On one helix of NrdH-redoxin sits a glutamate, a negative charge with a greasy valine and a small alanine for neighbours. Beside that helix run a short beta strand and a loop, and together they form the patch of the target that concerns us here. The binder was a 126-residue nanobody, whose three binding loops are called CDR1, CDR2 and CDR3. All structures and binding effects below were predicted by computer, and none was measured in a lab.

The target sequence: MSVTIYTTPTCQYCKMAKQYFQENNIDYTEYDVSENEEKRSEMVEKSGQMGVPVIDVEGQLIVGFDKSVVAEALESSEQTGEAEKQAEEQSASGESKAA

The starting nanobody: QVQLVESGGGLVQAGGSLRLSCAASGLTSSDYSTAWFRRAPGKEREFVAAISLSGGRTYYADSVKGRFTISRDHAKNTVSLQMNSLRPEDTAVYYCAAGTIIDVYRPIREENYKYWGQGTRVTVSA

This is the structural model for those sequences.
């Protein structure tokens, strides 16, 4: 699972987001956009705005931080990964299907 | 390549109900949040309702709150908008939109939705 967060050093919601990731054992990559113009441009290009945090969960972009929103994105990424695993193993179980 | 197709539009009397559907192809529905927008004649397109990827979060414009219900049908890979207690001011072309950007501060920006359907017309007569 790939989680990226764009931050600045003074951003309180960025600190809350990182604390949430750490408390839930979620690995993430952080880019400080106050010192990295290339990553600031990347964040603006991806999200269409200049505010932080911007959180990328497997390609799903979240502008800002809300625990429930991020948790839902993480669950959706897990469901996609689990479905792919289950599809690969379905010949052994004979699962009746829907997807 | 995602394609969105709306259906269920039509003519209805004020006070009546319609159910719009948005079918997505080219991606699994779990990768996209979905919203309904509408454009009345001579007006800018405005937000109506949105539903998160899992269906656990819904958002409504104040003008439709309590009358419209957005829902996701995972079996059919569709998102539906149940519109009750319709009024003449609900007359518009309704567009389905899908996107991968969620803005916690402003979850209803058109810029957050990358894919759009061609629209379905809803006419509410007095």
């Amino acid at each position: 699972m790939s989680v990226t967060i764009y931050t600045t050093p003074t951003c309180q919601y960025c600190k809350m987001a990182k604390q949430y990731f750490q408390e839930n054992n979620i690995d993430y990559t952080e880019y400080d956009v106050s010192e990295n113009e290339e990553k600031r441009s990347e964040m603006v290009e991806k999200s269409g705005q200049m505010g932080v945090p911007v959180i990328d969960v497997e390609g799903q972009l979240i502008v800002g931080f809300d625990k429930s929103v991020v948790a839902e994105a993480l669950e959706s990424s897990e469901q996609t990964g689990e479905a792919e695993k289950q599809a690969e193993e379905q010949s052994a179980s004979g699962e009746s299907k829907a997807a | 390549q995602v394609q969105l197709v709306e259906s269920g539009g039509g003519l209805v009397q004020a006070g009546g109900s319609l159910r719009l559907s948005c079918a997505a192809s080219g991606l699994t529905s779990s990768d996209y949040s979905t919203a309904w927008f509408r454009r009345a004649p001579g007006k800018e397109r405005e937000f109506v309702a949105a539903i998160s990827l899992s269906g656990g979060r819904t958002y409504y414009a104040d003008s439709v709150k309590g009358r419209f219900t957005i829902s996701r049908d995972h079996a059919k890979n569709t998102v539906s908008l149940q519109m009750n207690s319709l009024r003449p001011e609900d007359t518009a072309v309704y567009y389905c939109a899908a996107g991968t950007i969620i803005d916690v501060y402003r979850p209803i920006r058109e810029e957050n939705y990358k894919y759009w359907g061609q629209g379905t017309r809803v006419t509410v007569s007095a």

Residues are numbered sequentially along each chain, not by an antibody scheme. Each trial changed the baseline, meaning the best nanobody up to that point.

## Trial 1: D103L+V104L

The prediction was that D103L+V104L weakened binding. The pair removed a negative charge from CDR3 and put two leucines side by side. Neither the start nor this variant could be placed reliably on the target, so there were no contacts to explain the drop.

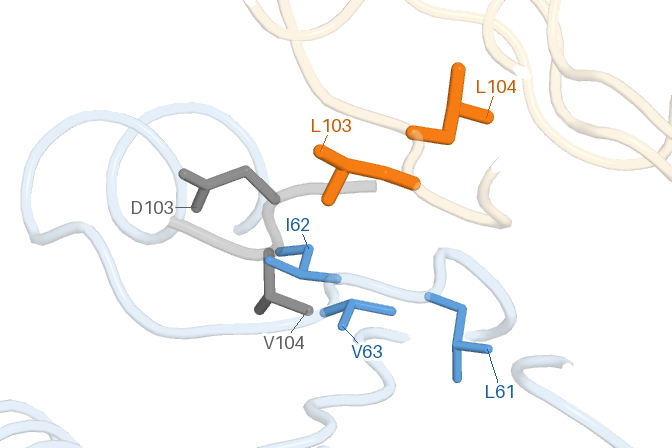
D103L+V104L near target L61, I62 and V63, with old side chains in gray, new ones in orange and target residues in blue. Only one of the repeated predictions is pictured each time, with dashes for its possible hydrogen bonds; the text counts only contacts that most of the models share.

## Trial 2: V104K

With V104K, the complex was predicted to form less readily. A compact, greasy CDR3 side chain became long and positively charged. The position may prefer something nonpolar, though without a trustworthy pose that was only an inference.

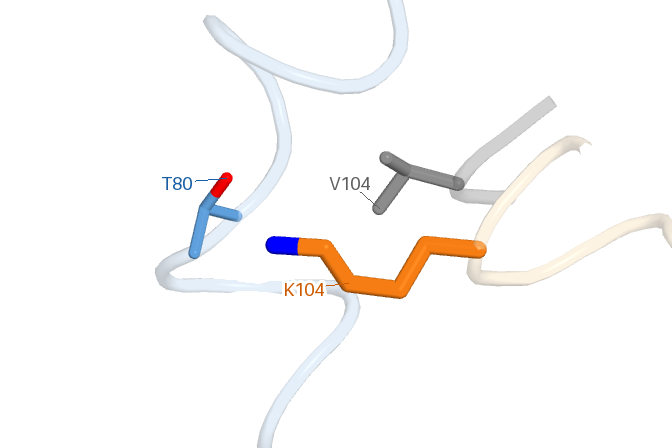
V104K, shown with target T80.

## Trial 3: L53W+V104I

When L53W+V104I was evaluated, it neither helped nor hurt predicted binding. CDR2 gained a broad aromatic ring, and the CDR3 valine grew by one carbon. The pose remained uncertain, and the changes could have been individually harmless or could have offset each other. Neither was kept.

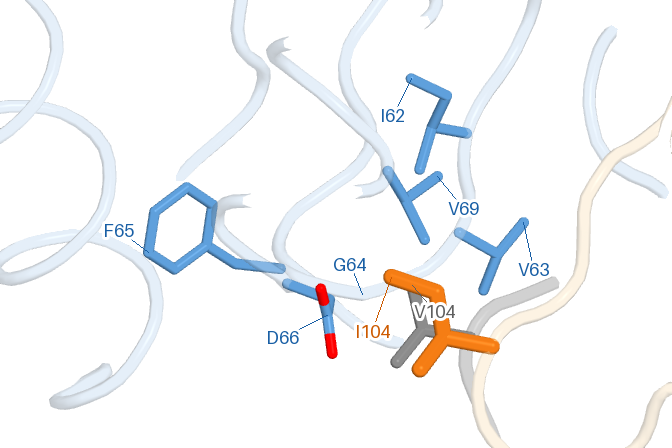
V104I beside the target stretch from I62 to D66, along with V69.

## Trial 4: T100L

If the binder carried T100L, its complex was expected to form less readily. This CDR3 position traded a small side chain with a hydroxyl for a larger hydrocarbon. No dependable structure showed why that hurt.

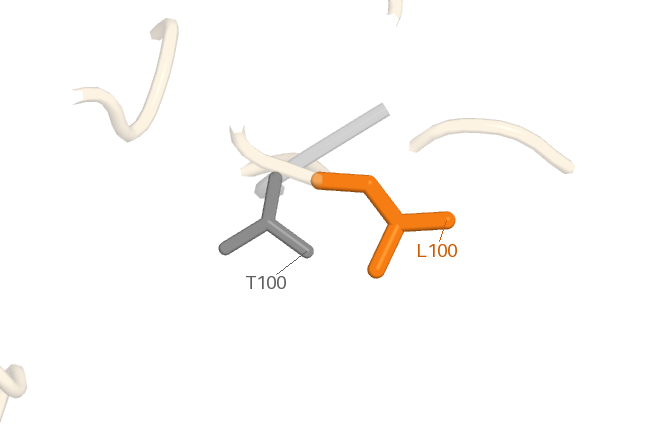
The old and new binder side chains of T100L.

## Trial 5: R57G+D103P

The computed verdict on R57G+D103P was weaker binding. Glycine stripped a charged side chain from CDR2, while proline restricted the CDR3 backbone and removed a hydrogen bond donor. Either could have unsettled a loop, but the pose was still unresolved. The starting design remained the baseline.

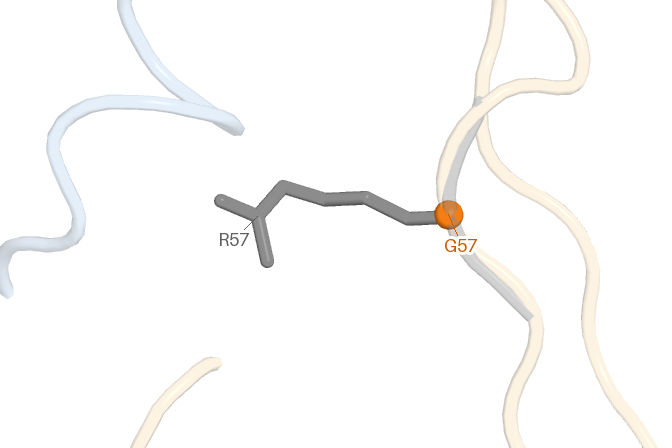
The R57G change in the binder.

## Trial 6: D31I+L53W

After D31I+L53W, the modelled complex formed more readily, and this variant became the baseline. It also had a well-defined pose, which the start had lacked. In CDR1, I31 rested against target Q60. In CDR2, W53 spread across target I62, V69, E72 and A73, reaching from strand to helix.

A tryptophan ring suits such a broad, largely nonpolar surface. Still, L53W had brought no gain alongside V104I, and this trial could not divide the credit between its two changes.

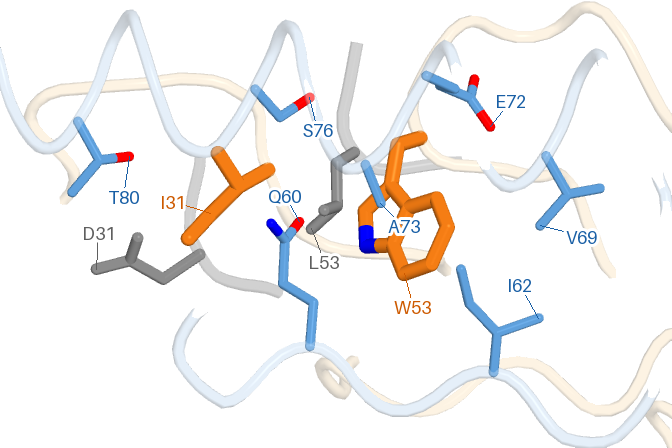
D31I+L53W with target residues including Q60, I62, V69, E72 and A73.

## Trial 7: S54M+G55S

On evaluation, S54M+G55S hurt predicted binding. Binder S54 had hydrogen bonded to the helix glutamate, target E72, through both its side chain and its backbone, while G55 had only grazed it. The variant had no reliable pose. Methionine lacks serine's hydroxyl, and replacing glycine can strain a tight turn, so either change might have loosened this hold.

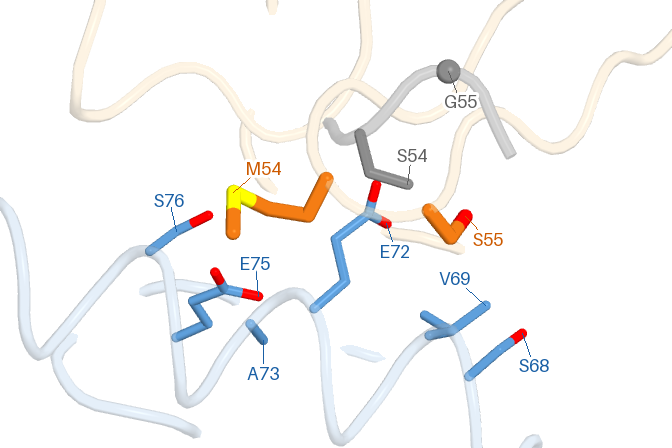
S54M+G55S beside target S68, V69, E72, A73, E75 and S76.

## Trial 8: I31L+D103R

Given I31L+D103R, the binder was expected to form its complex far less readily. Binder I31 had leaned on target Q60, and binder D103 on target V63, but the variant could not be positioned with confidence. Leucine only moved a branch point, whereas arginine reversed a charge and added length beside the target strand. The latter looked more disruptive, although neither was tested alone.

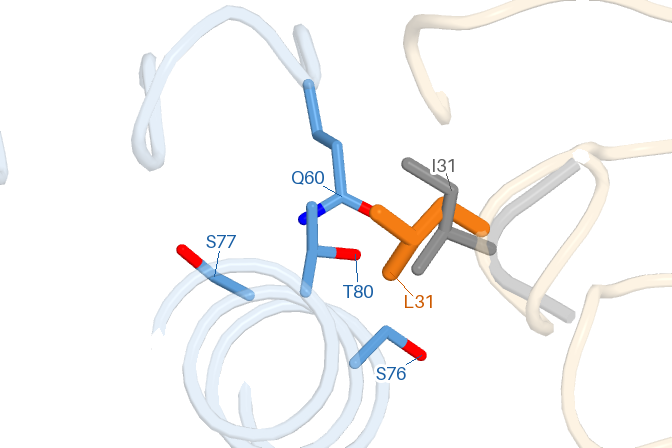
I31L with target Q60, S76, S77 and T80.

## Trial 9: N112Y

The forecast for N112Y was stronger binding, and the change joined the baseline. The CDR3 asparagine had made no lasting contact, while the tyrosine lay against Q49 in a target loop. Its longer reach and flat face plausibly let it cover the glutamine side chain.

Other contacts adjusted too. Binder R109 met target Q49, binder I31 reached target E72, and the backbone of binder T100 hydrogen bonded to target Q60. Binder S54 gave up part of its hold on E72.

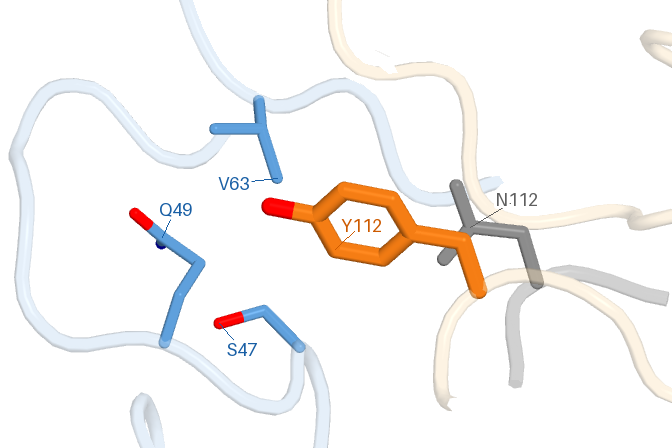
N112Y with target S47, Q49 and V63.

## Trial 10: I31D

Upon I31D, the predicted complex formed far less readily. Isoleucine had been nestled against target Q60, E72 and A73, and restoring the original aspartate left no credible pose, even with W53 present. This isolated position 31 as important. Aspartate probably both removed nonpolar packing and brought a negative charge too close to target E72.

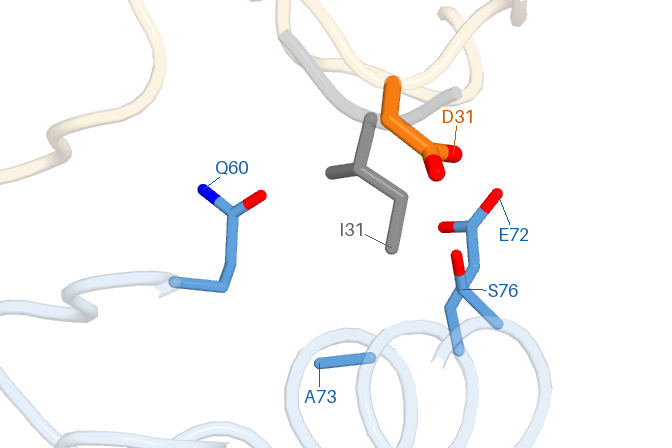
I31D with target Q60, E72, A73 and S76.

## Trial 11: E111T

Binding was computed for E111T, which neither helped nor hurt and was not kept. Both glutamate and threonine merely brushed target G48, suggesting that this CDR3 side chain did little at the interface. Binder R109 lost its hydrogen bond to the G48 backbone at no evident cost.

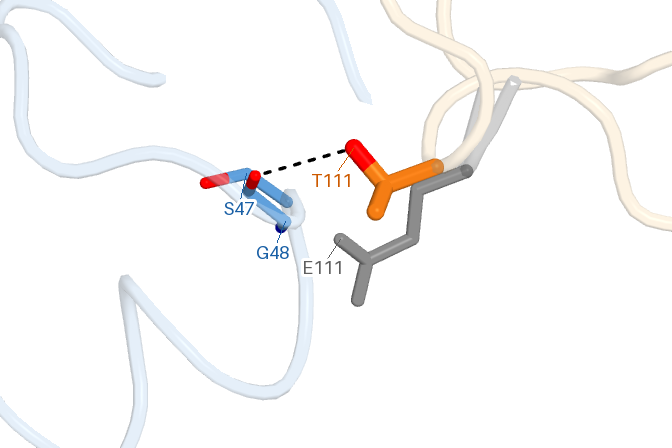
E111T near target S47 and G48.

## Trial 12: V104M

If V104M was introduced, the complex was predicted to form far less readily. Binder V104 had made a backbone-to-backbone hydrogen bond with target V63 and tucked against target G64, F65, D66 and V69. With methionine, the pose became uncertain.

A snug space for a short, branched side chain would explain this. It would also fit the earlier trials, where lysine hurt, a pair containing leucine hurt, and a pair containing the more valine-like isoleucine was neutral.

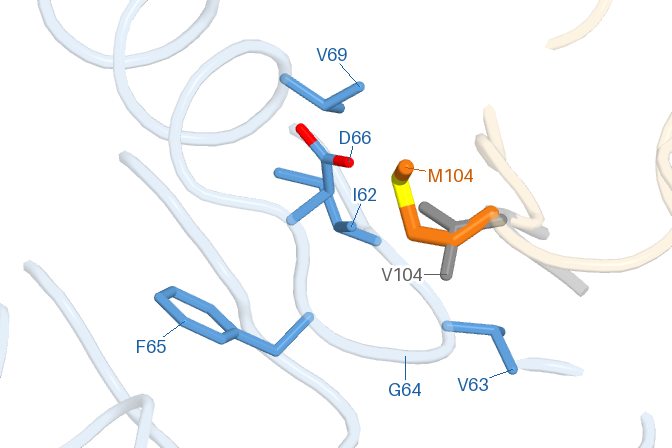
V104M among target I62, V63, G64, F65, D66 and V69.

## Trial 13: Y105I

The calculations suggested that Y105I weakened binding. The CDR3 tyrosine had touched target Y13 and G64 and hydrogen bonded to the backbone of target F65. Isoleucine kept only the G64 contact. Both side chains offer greasy surface, so the difference probably lay in the ring's reach or its hydroxyl.

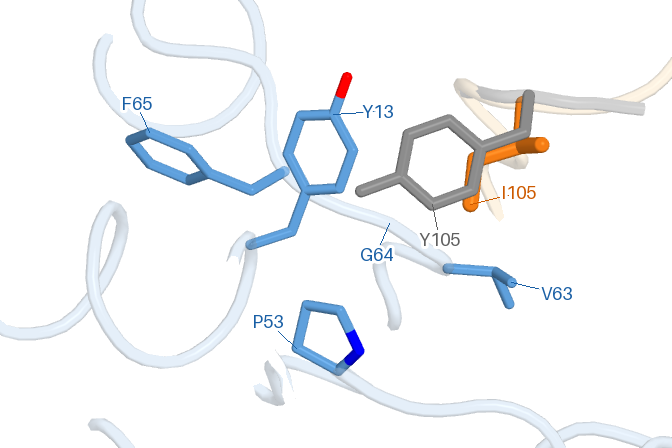
Y105I with target residues including Y13, G64 and F65.

## Trial 14: Y112R

With Y112R in place, the modelled complex formed less readily. Arginine exchanged the tyrosine's packing against target Q49 for a hydrogen bond to the backbone of target S47. Binder R109 also let go of target G48 and Q49, although binder V104 gained contact with target V63. A new hydrogen bond from a flexible side chain apparently did not repay the loss around Q49.

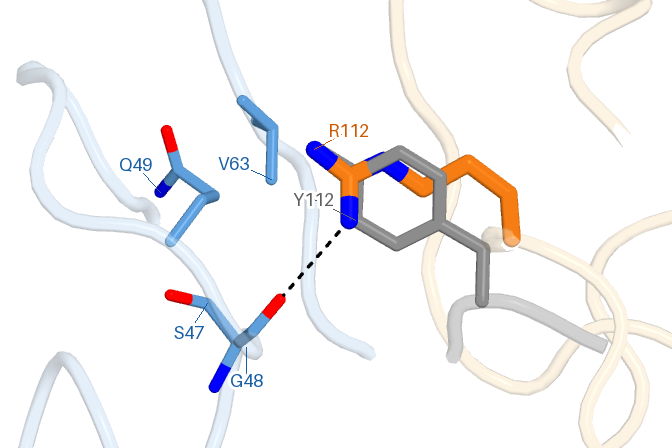
Y112R with target S47, G48, Q49 and V63.

## Trial 15: I102M

Once evaluated, I102M proved to hurt predicted binding. Both residues paired their backbone with target L61 and V63, much as neighbouring strands do in a sheet. The differences lay elsewhere: binder R109 and Y112 came away from target Q49, binder T100 moved its backbone bond from target Q60 to L61, and binder S54 regained packing with target E72. Isoleucine branches close to the backbone and favors extended shapes, so it may have held CDR3 in a better position.

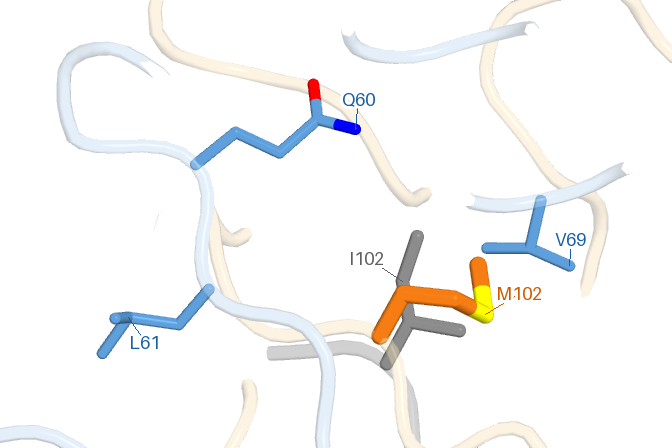
I102M with target Q60, L61 and V69.

## Trial 16: E111N

If the binder took on E111N, its complex was expected to form about as readily, so the baseline stood. Where glutamate had skimmed target G48, asparagine hydrogen bonded to the backbone of target S47. Binder I31 and R57 gained contacts with target S76 and V69 respectively, while binder R109 lost its bond to target G48 and binder Y112 left target Q49. The gains and losses seemed to cancel.

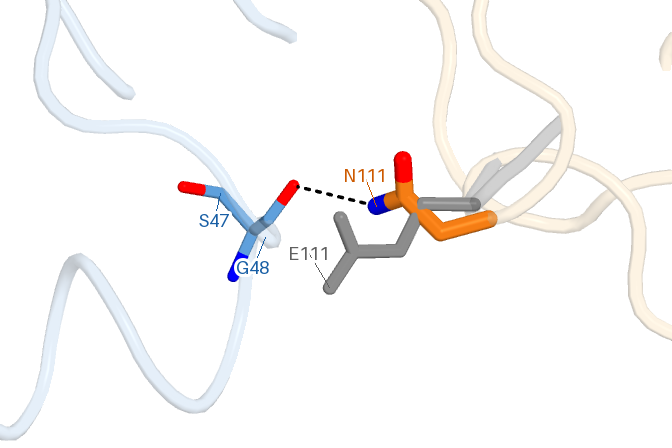
E111N near target S47 and G48.

## Trial 17: R57Y+I102Q

The prediction for R57Y+I102Q was much weaker binding. Binder R57 had formed a salt bridge with target D66, and binder I102 had paired with the target strand at L61 and V63. No convincing pose survived. Tyrosine could not supply the positive charge, and glutamine made a greasy, branched position polar and flexible. Either change, or both, could have been responsible.

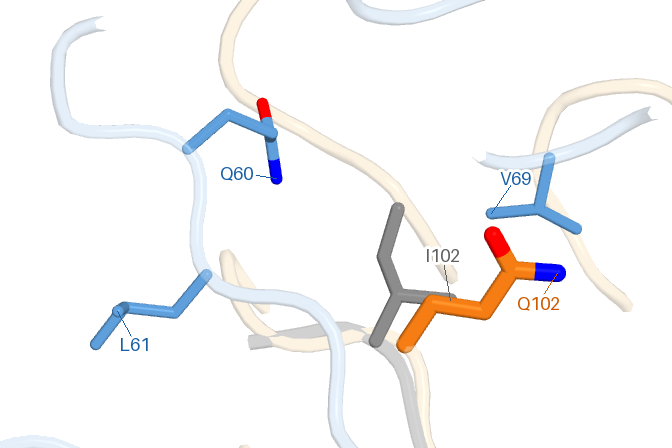
I102Q with target Q60, L61 and V69.

## Trial 18: Y59W+I108Y

Following Y59W+I108Y, the computed complex formed far more readily, and both changes entered the baseline. In CDR2, Y59 had lacked a consistent contact, whereas the larger W59 reached target V69. Position 108 in CDR3 had no regular partner on the target before or after.

The pose shifted as well. Binder S52 gained a hydrogen bond to target E72, and binder W53 settled against target Q60 and I62. Binder I31 left target E72 and A73, and binder T100 lost its bond to target Q60. Better burial of V69 is an appealing explanation, but Y108 may have helped by shaping its loop, and the two changes were never separated.

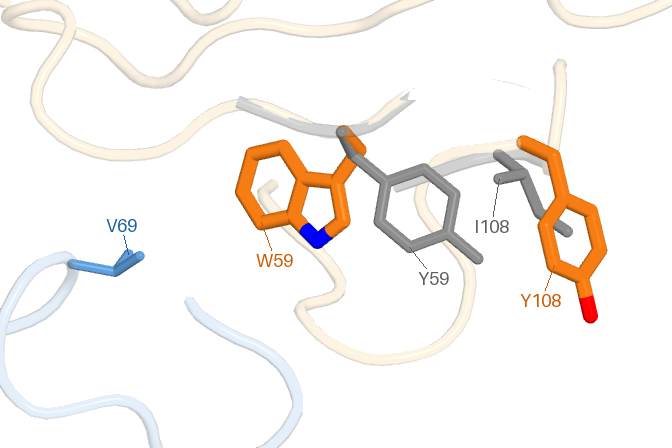
Y59W+I108Y, shown with target V69.

## Trial 19: R57H+Y105S

Binding was modelled for R57H+Y105S, and the pair hurt it, leaving the baseline unchanged. Histidine kept the arginine's contact with target V69 and hydrogen bonded to target S68 and E72, but gave up the salt bridge with target D66. Serine lost the tyrosine's contacts with target Y13 and G64.

Elsewhere, binder S30 and G55 gained hydrogen bonds to target T80 and E72 respectively, while binder W53 lost its backbone bond to E72 and binder I102 left V69. The new polar contacts apparently could not replace the salt bridge, the aromatic packing, or both.

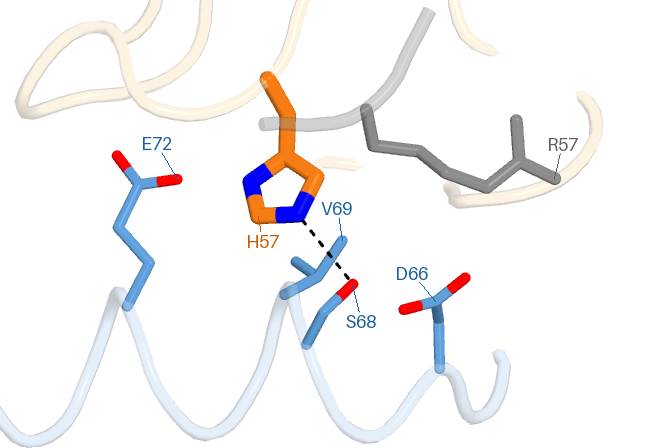
R57H with target D66, S68, V69 and E72.

## The best design and what the target wants

The best design overall came from trial 18 and carried D31I+L53W+Y59W+I108Y+N112Y. It had a confidently modelled interface, and its predicted binding was far better than that of the start.

Its sequence: QVQLVESGGGLVQAGGSLRLSCAASGLTSSIYSTAWFRRAPGKEREFVAAISWSGGRTWYADSVKGRFTISRDHAKNTVSLQMNSLRPEDTAVYYCAAGTIIDVYRPYREEYYKYWGQGTRVTVSA

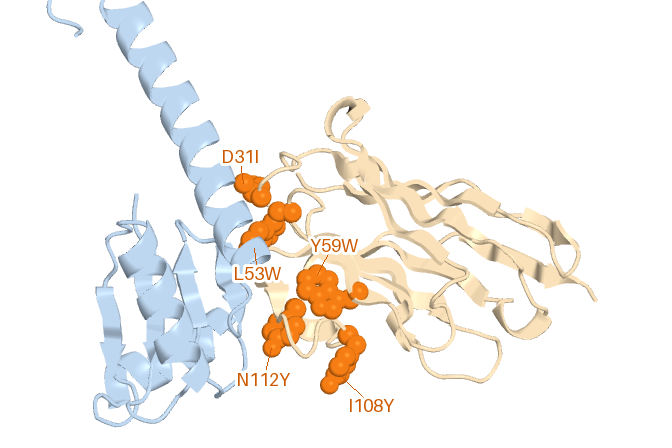
The whole final complex, with the target in pale blue, the binder in pale orange and the side chains that differ from the start as orange spheres.

The predictions favor a binder that lays CDR3 along the target strand, with the backbones of binder I102 and V104 pairing with target L61 and V63. Both positions suit nonpolar side chains that branch near the backbone. On one side, binder I101 covers target S47 and L61. On the other, a tyrosine at 105 reaches target Y13 and G64, and binder R106 hydrogen bonds to target Q49.

At the helix, they favor a CDR2 that combines large rings with small hydrogen bond donors. Binder W53 and W59 cover the surface around target V69, while binder S52, S54 and the loop backbone surround target E72. An arginine at 57 complements target D66. Isoleucine at 31 and tyrosine at 112 also beat the alternatives in single changes, although neither held a steady contact in the final pose.

The predictions argue against aspartate at 31, methionine at 102 or 104, lysine at 104, arginine at 112 and removing the ring at 105. Changes at 54, 55, 57 and 103 also fared poorly, though they were only tried in pairs. Position 111, at the rim, tolerated both polar replacements and gained nothing from either.